Single changes to a minibinder against a Rieske iron-sulfur protein

Target, a Rieske (2Fe-2S) protein from Actinomycetota: MGRLMPVESESTGGEGTGLTSVDLGPADLADGELREATAAGLSLVVARTGDNYVAFETWCTHDECPLSDGWLEGEAIRCACHGALFSLVDGSALEGPAIDPIAVVTASVTTDRRVVADLSTLRS

Starting binder, 87 residues: PEEEEIEEIDKIMKKAMPKYAPHVKKLLRKPRGVEMFINFIANLALSSGERRTQSLRAIEELRKSKVKRVREIGELIVEKYEELKAQ

Here is the predicted structure of the unmutated complex.
Amino acid sequence: MGRLMPVESESTGGEGTGLTSVDLGPADLADGELREATAAGLSLVVARTGDNYVAFETWCTHDECPLSDGWLEGEAIRCACHGALFSLVDGSALEGPAIDPIAVVTASVTTDRRVVADLSTLRS
Amino acid sequence: PEEEEIEEIDKIMKKAMPKYAPHVKKLLRKPRGVEMFINFIANLALSSGERRTQSLRAIEELRKSKVKRVREIGELIVEKYEELKAQ
Repeated sequence: MGRLMPVESESTGGEGTGLTSVDLGPADLADGELREATAAGLSLVVARTGDNYVAFETWCTHDECPLSDGWLEGEAIRCACHGALFSLVDGSALEGPAIDPIAVVTASVTTDRRVVADLSTLRS
Repeated sequence: PEEEEIEEIDKIMKKAMPKYAPHVKKLLRKPRGVEMFINFIANLALSSGERRTQSLRAIEELRKSKVKRVREIGELIVEKYEELKAQ
């Protein structure tokens, strides 16, 4: 898997840092809900945990299963294919069969009710 | 899977694994949903604690179901569990 070096438009109107911020769509998710998004060539999942939004890569690191088919368990995402569990705090694999972490980024909501994320936090 | 099969599995899951029941119901409607369900339960049965206990109970209830296809799914889960355990 390659690392993407996204380029953010200079015309951001949100609360992000501006350099690698991307718009991941409207902030209209219910608590515990997931939505697929594509930004800067990446396939991502946007999730809401309580009042917070988080984004993470779509594909489970154990197999090419979309985490968008999974569900949230607290601050973790459960892969539906084989039951792997990943932390949404740092992406680490909490329960197998997966052992490699996923890429996670904290998102924020703009005054325009858009979910924005700083993709520079996806890099290790 | 047919709607009758999904509803029967949902009934079993609500009893044995209530936390997962709504997620499993949605999963079963997806392409390859039954395959994913089989793999999911088999892997949880290999874990420990409450997840192992609940998944083993779910497998037993599936295998005793009045619906033939649901019983077959229960047997496929046992086969997958044994396959994974032997690795």

All structures and effects on binding are computed predictions, plausible estimates rather than measurements.

The first design changed the starting binder by Tyr20→Leu, in helix 2, where the tyrosine lay against the target's Trp71. Binding-wise, the variant was predicted to be essentially unchanged, and the starting binder remained the reference. Leucine also rested on Trp71, which suggested that a nonpolar side chain could serve here without an aromatic ring.

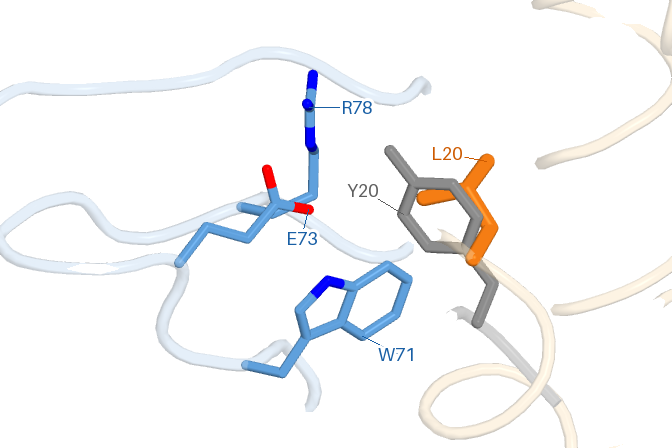
Tyr20→Leu beside the target's Trp71, Glu73 and Arg78, with the old side chain in gray, the new one in orange and target residues in blue. Here and below, any dashes link polar atoms that lie close in one sampled model; only those that persist from model to model count as bonds in the text.

His23→Tyr altered another helix 2 residue that leaned on the target's Trp71. Set against the reference, the variant's predicted affinity came out behind, and the change was dropped. The complex could not be modelled with confidence, so the new contacts were unknown. A longer ring may have fitted poorly where histidine sat.

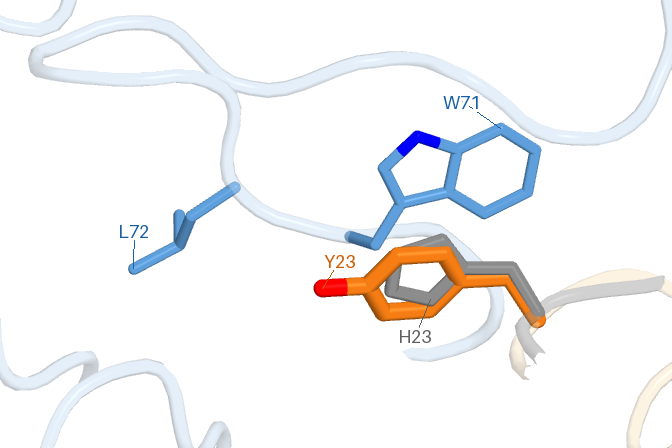
His23→Tyr laid onto the earlier design's pose, with the target's Trp71 and Leu72.

Met36→Glu replaced a helix 3 methionine that packed against the target's Cys81. For binding to the target, the change was predicted to be detrimental, and it was not kept. No reliable arrangement of the two proteins emerged. A carboxylate is costly to take out of water and was probably a poor substitute for methionine's nonpolar contact.

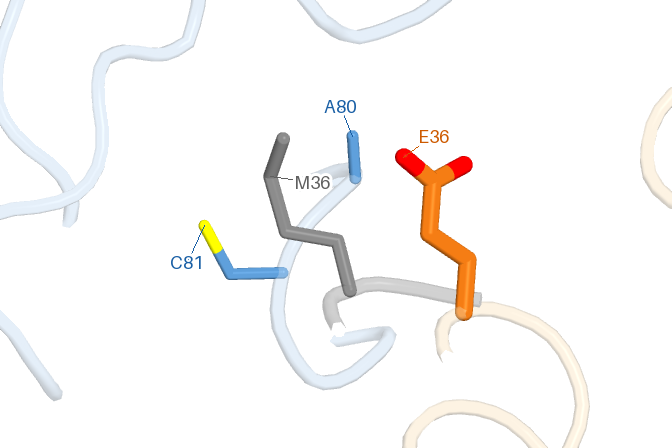
Met36→Glu with the target's Ala80 and Cys81.

Lys30→Ala shortened a binder loop residue that formed a salt bridge with the target's Asp69. Carrying it, the binder was expected to bind worse than the reference, so lysine stayed. The binder's placement was uncertain, but a methyl group can offer an aspartate neither a charge nor a hydrogen bond, and losing that polar partner was the likely cost.

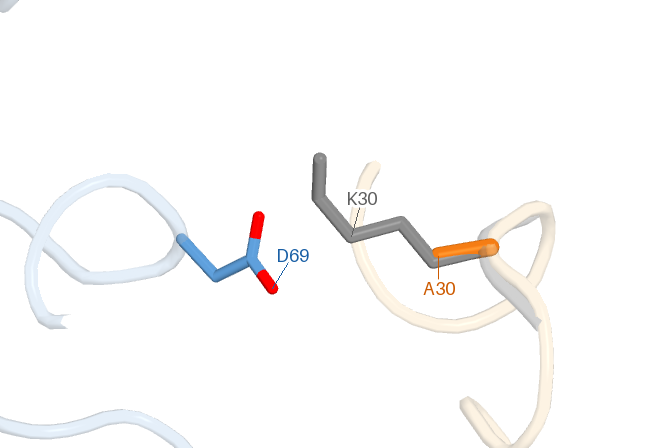
Lys30→Ala laid onto the earlier design's pose, with the target's Asp69.

Asp10→Glu lengthened an acidic residue in helix 1 that had no consistent contact with the target. Predicted binding was preserved, and the reference stood. Glutamate found no steady partner either, as seemed natural for a conservative swap away from the interface. The binder's Tyr20 lost its packing on the target's Trp71, with no evident penalty.

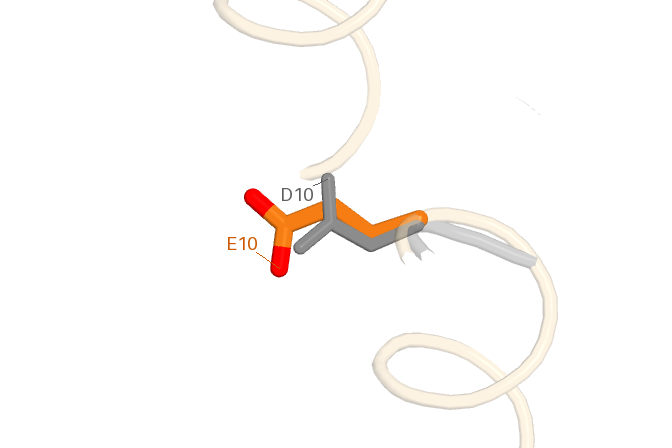
Asp10→Glu with the old binder laid onto the new pose and no target residue close enough to be drawn.

Lys30→Asn returned to the lysine paired with the target's Asp69. With it in place, the target was predicted to be engaged about as well as by the reference, which was retained. Asparagine made a hydrogen bond to Asp69 in place of the salt bridge. Taken with the alanine result, this implied that the position needed a polar partner for the aspartate, though not necessarily a charged one.

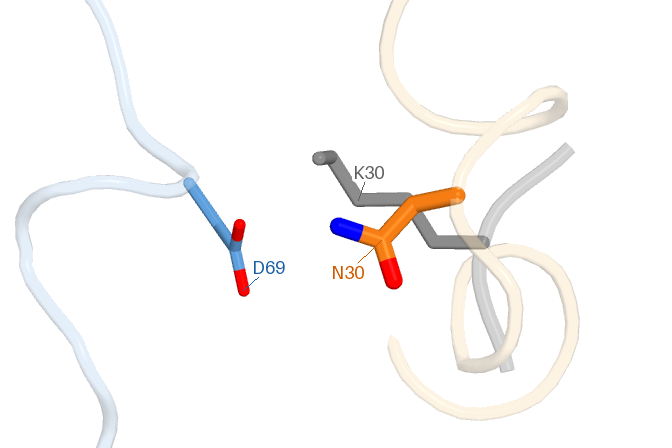
Lys30→Asn with the target's Asp69.

Leu27→Ile changed a helix 2 leucine that only grazed the target's Ala80. In terms of binding, the variant was computed to be about the same, and it was not adopted. Isoleucine packed against the target's Trp71 and Ala80, and the binder's Phe40 gained a backbone-to-backbone hydrogen bond with the target's Cys81. Why these added contacts brought no clear benefit was not apparent.

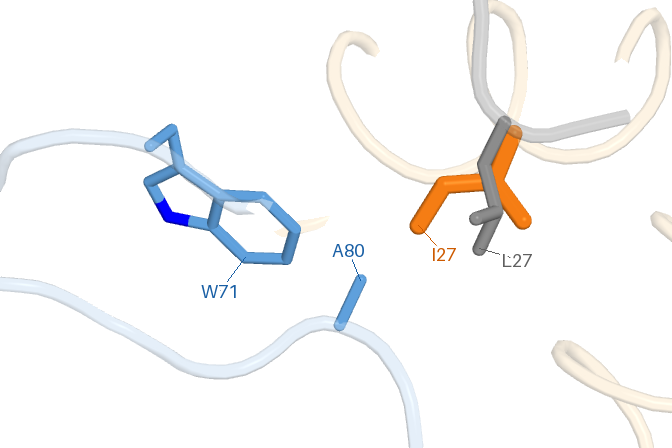
Leu27→Ile with the target's Trp71 and Ala80.

Met36→Trp revisited the helix 3 methionine resting on the target's Cys81. The variant's predicted affinity came out ahead, and it became the reference. Tryptophan kept the Cys81 contact and also reached the target's Pro66 and Asp69. Its broad, flat ring probably covered surface that methionine had left open. Together with the glutamate result, this pointed to a site that rewarded a large, mostly nonpolar side chain.

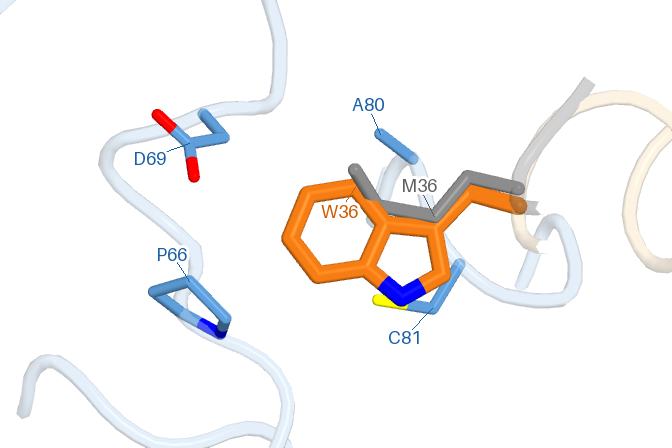
Met36→Trp with the target's Pro66, Asp69, Ala80 and Cys81.

His23→Trp was made on this new reference, replacing the histidine that packed on the target's Trp71. The change was predicted to be strongly detrimental to binding and was discarded. The model gave no dependable picture of the complex. Both tyrosine and tryptophan had now fared worse than histidine, the bulkier one by more, which suggested limited room, although the loss of histidine's particular polar groups could also have mattered.

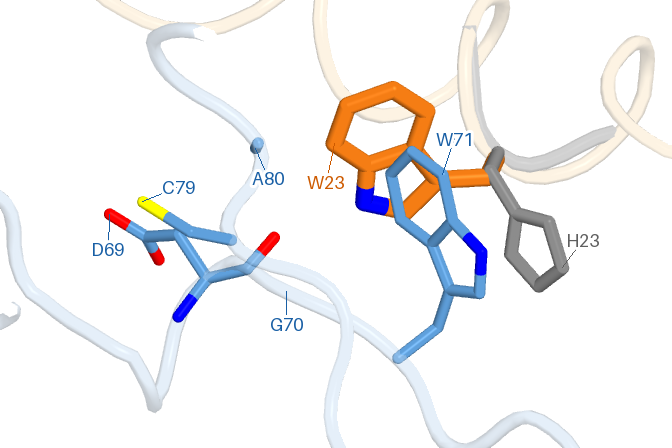
His23→Trp laid onto the earlier design's pose, with the target's Asp69, Gly70, Trp71, Cys79 and Ala80.

Phe40→Val put a small branched side chain in helix 3, where the phenyl ring had pressed on the target's Trp71, Arg78 and Gly83. Carrying it, the binder was predicted to bind far better than the reference, and the design took over that role, now holding Met36→Trp + Phe40→Val. Valine sat against the target's Ala80, His82 and Gly83. The binder's Trp36 gained a contact with Ala80, and its Asn43 traded packing on His82 for hydrogen bonds to the backbone of the target's His82 and Gly96. The binder's Lys19 lost a salt bridge with the target's Glu73, and its Leu27 lost contact with Ala80. The likely explanation was that phenylalanine had propped the surfaces apart, while valine let helix 3 settle onto the target's loop.

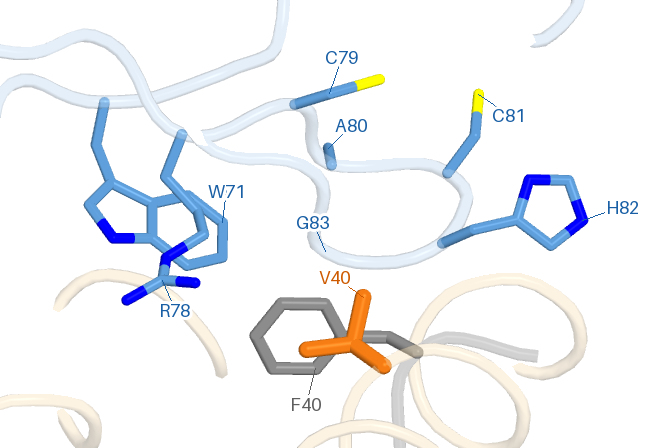
Phe40→Val with the target's Trp71, Arg78, Cys79, Ala80, Cys81, His82 and Gly83.

Tyr20→Phe removed the hydroxyl from a residue that, in the current reference, packed on the target's Trp71 and hydrogen-bonded to its Arg78. Modelled binding was preserved, and tyrosine was kept. Phenylalanine stayed on Trp71 without the hydrogen bond, and the binder's Leu27 now touched Trp71 too. The binder's Val40 lost contact with the target's Ala80, and its Asn43 lost the bond to Gly96. As with leucine earlier, nonpolar packing at position 20 appeared to be enough.

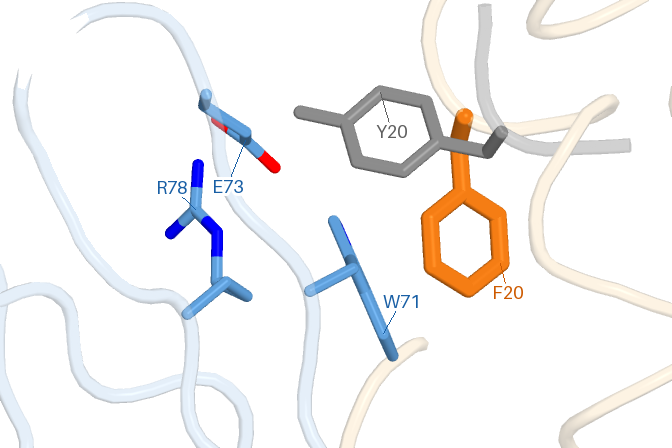
Tyr20→Phe with the target's Trp71, Glu73 and Arg78.

Val40→Gln replaced the valine nestled against the target's Ala80, His82 and Gly83. With it in place, the target was predicted to be engaged far worse than by the reference, and valine stayed. The binder could not be positioned with any certainty. Glutamine is longer and polar, so it may have both crowded the site and buried an amide without suitable partners.

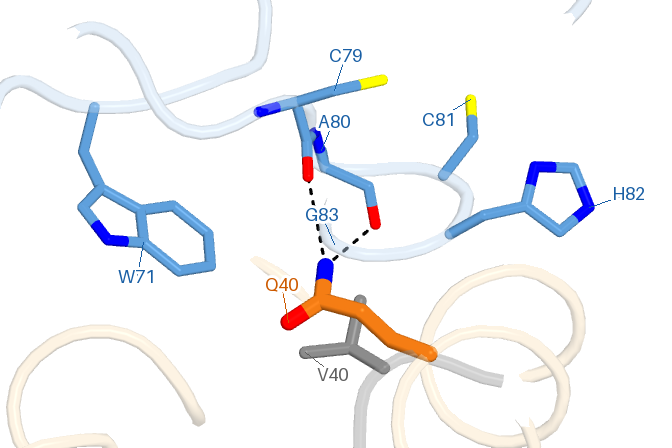
Val40→Gln with the target's Trp71, Cys79, Ala80, Cys81, His82 and Gly83.

Leu44→Glu changed a helix 3 leucine that only brushed the target's Arg78. Binding-wise, the variant was predicted to be impaired, and it was set aside. The glutamate ended up near the like charge of the target's Glu95, without forming a salt bridge to Arg78. The binder's Asn43 lost its hydrogen bonds to the backbone of the target's His82 and Gly96 and packed on Pro97 instead, while the binder's Val40 left Ala80. Repulsion may have unseated this part of the helix.

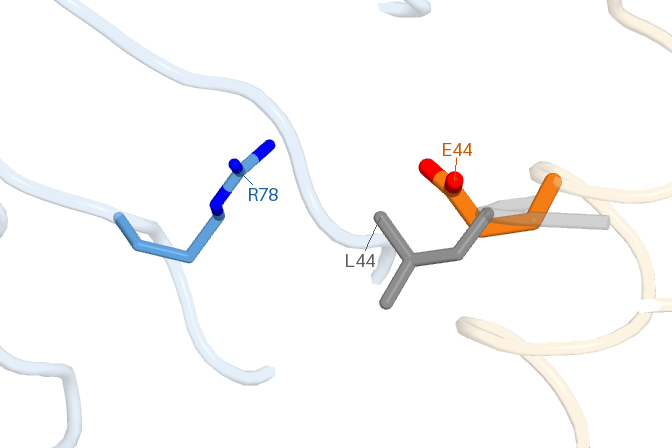
Leu44→Glu with the target's Arg78.

Trp36→Ile replaced the ring that spanned the target's Pro66, Asp69, Ala80 and Cys81. Against the reference, the variant's computed affinity came out far behind, so tryptophan was retained. No trustworthy model of the complex resulted. Being hydrophobic was apparently not sufficient here, as a short branched side chain probably could not reach across the same patch.

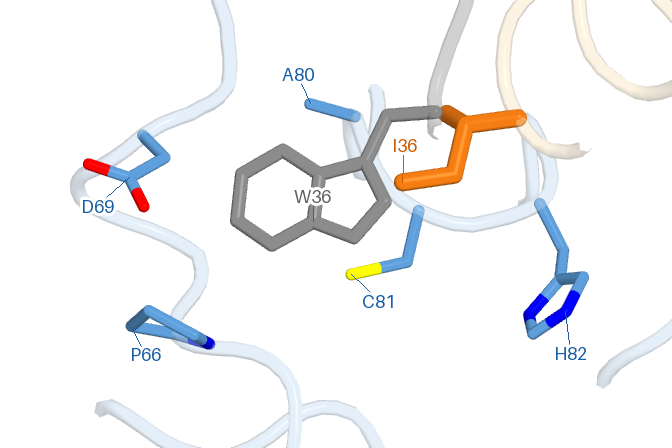
Trp36→Ile with the target's Pro66, Asp69, Ala80, Cys81 and His82.

Asn39→Lys changed a helix 3 asparagine lying against the target's His82. For binding, the change was expected to be detrimental, and it was not carried forward. Lysine still packed on His82, and the binder's Val40 gained a contact with the target's Trp71, so the contacts did not explain the decline. A long, charged side chain may simply have suited the histidine less than a compact amide.

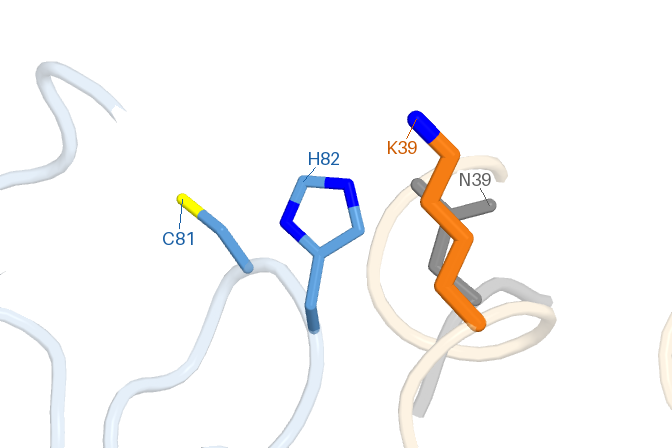
Asn39→Lys with the target's Cys81 and His82.

Arg51→Asn altered a helix 4 arginine that made a salt bridge with the target's Glu95 but also sat near the positive charge of its Arg78. Carrying it, the binder was predicted to bind better than the reference, and this design became the new reference. Asparagine made only glancing contact with Arg78. The salt bridge was gone, as was the hydrogen bond from the binder's Asn43 to the target's Gly96. Relief from the arginine-arginine repulsion presumably outweighed both losses.

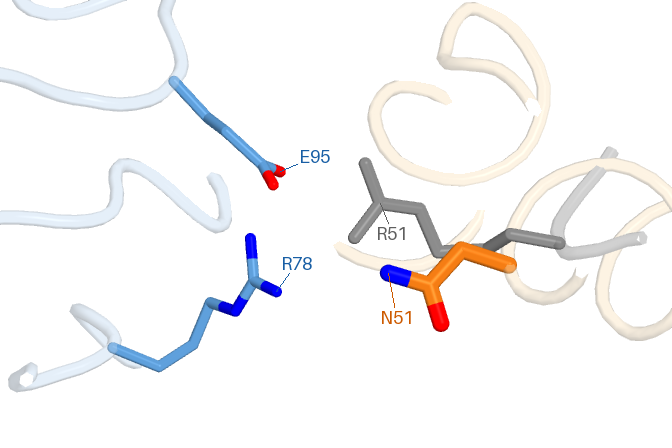
Arg51→Asn with the target's Arg78 and Glu95.

Val40→Ile added a single carbon to the side chain touching the target's Ala80, His82 and Gly83. Predicted binding was impaired, and the reference stood. Isoleucine kept those contacts and also reached the target's Trp71, while the binder's Asn43 regained packing on His82. The added contacts did not account for the outcome. Since phenylalanine and glutamine had also trailed valine, the simplest inference was that even a little extra bulk hindered close seating.

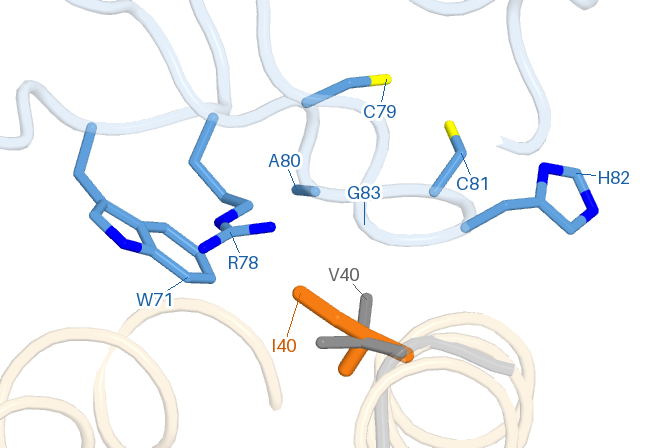
Val40→Ile with the target's Trp71, Arg78, Cys79, Ala80, Cys81, His82 and Gly83.

Leu44→Lys put a positive charge in place of the leucine at the fringe of the target's Arg78. With it in place, the target was predicted to be engaged far worse than by the reference, and the change was dropped. Lysine lay close to the like charge of Arg78. The binder lost the hydrogen bonds from Tyr20 to the target's Arg78 and from Asn43 to the His82 backbone, along with Val40's packing on Ala80. New contacts from the binder's Asn43 to the target's Pro97, and from its Asn51 to Glu95, did not compensate. With Arg78 and Glu95 both nearby, either charge at position 44 seemed to meet a repelling neighbor.

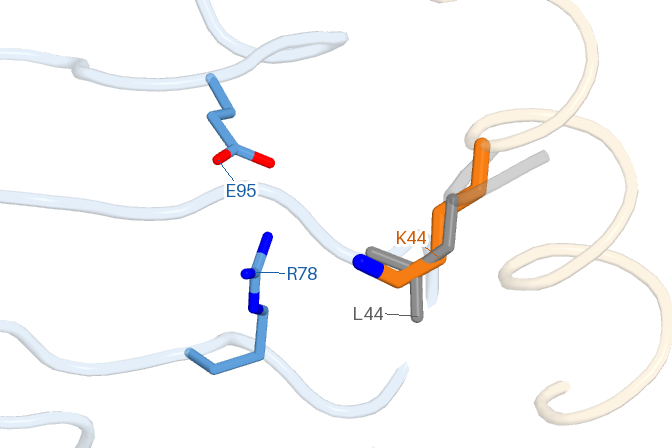
Leu44→Lys with the target's Arg78 and Glu95.

The best design overall carried Met36→Trp + Phe40→Val + Arg51→Asn. It was predicted to bind far better than the starting binder, and its interface was modelled with confidence.

Final binder: PEEEEIEEIDKIMKKAMPKYAPHVKKLLRKPRGVEWFINVIANLALSSGENRTQSLRAIEELRKSKVKRVREIGELIVEKYEELKAQ

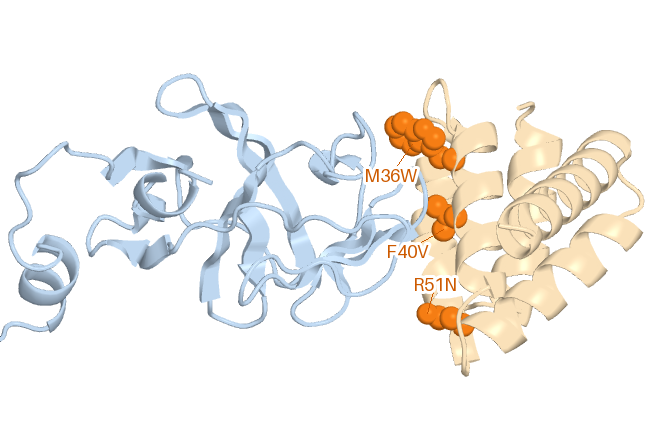
The whole final complex, with the target in pale blue, the binder in pale orange and the side chains that differ from the start as orange spheres.

The predictions favored a binder whose helix 3 fitted closely against the target's loop from Ala80 to His82 and the adjoining Gly83. Binder position 36 called for a broad ring, with tryptophan covering the target's Pro66, Asp69, Ala80 and Cys81, whereas position 40 called for a small nonpolar side chain, valine being the best tried. The binder's Asn39 and Asn43 completed this patch with hydrogen bonds to the target's His82, the latter to its backbone.

Around that core, the target's Trp71 was served by histidine at binder position 23 and by tyrosine, phenylalanine or leucine at position 20. The final tyrosine also hydrogen-bonded to the target's Glu73 and Arg78, though its hydroxyl had seemed dispensable in earlier designs. The target's Asp69 was best matched by a hydrogen-bond donor at binder position 30, either lysine or asparagine. Near the target's Arg78 and Glu95, the predictions preferred uncharged residues, leucine at 44 and asparagine at 51. They weighed against larger rings at 23, alanine at 30, an acidic or short branched side chain at 36, lysine at 39, anything bulkier than valine at 40, either charge at 44 and arginine at 51.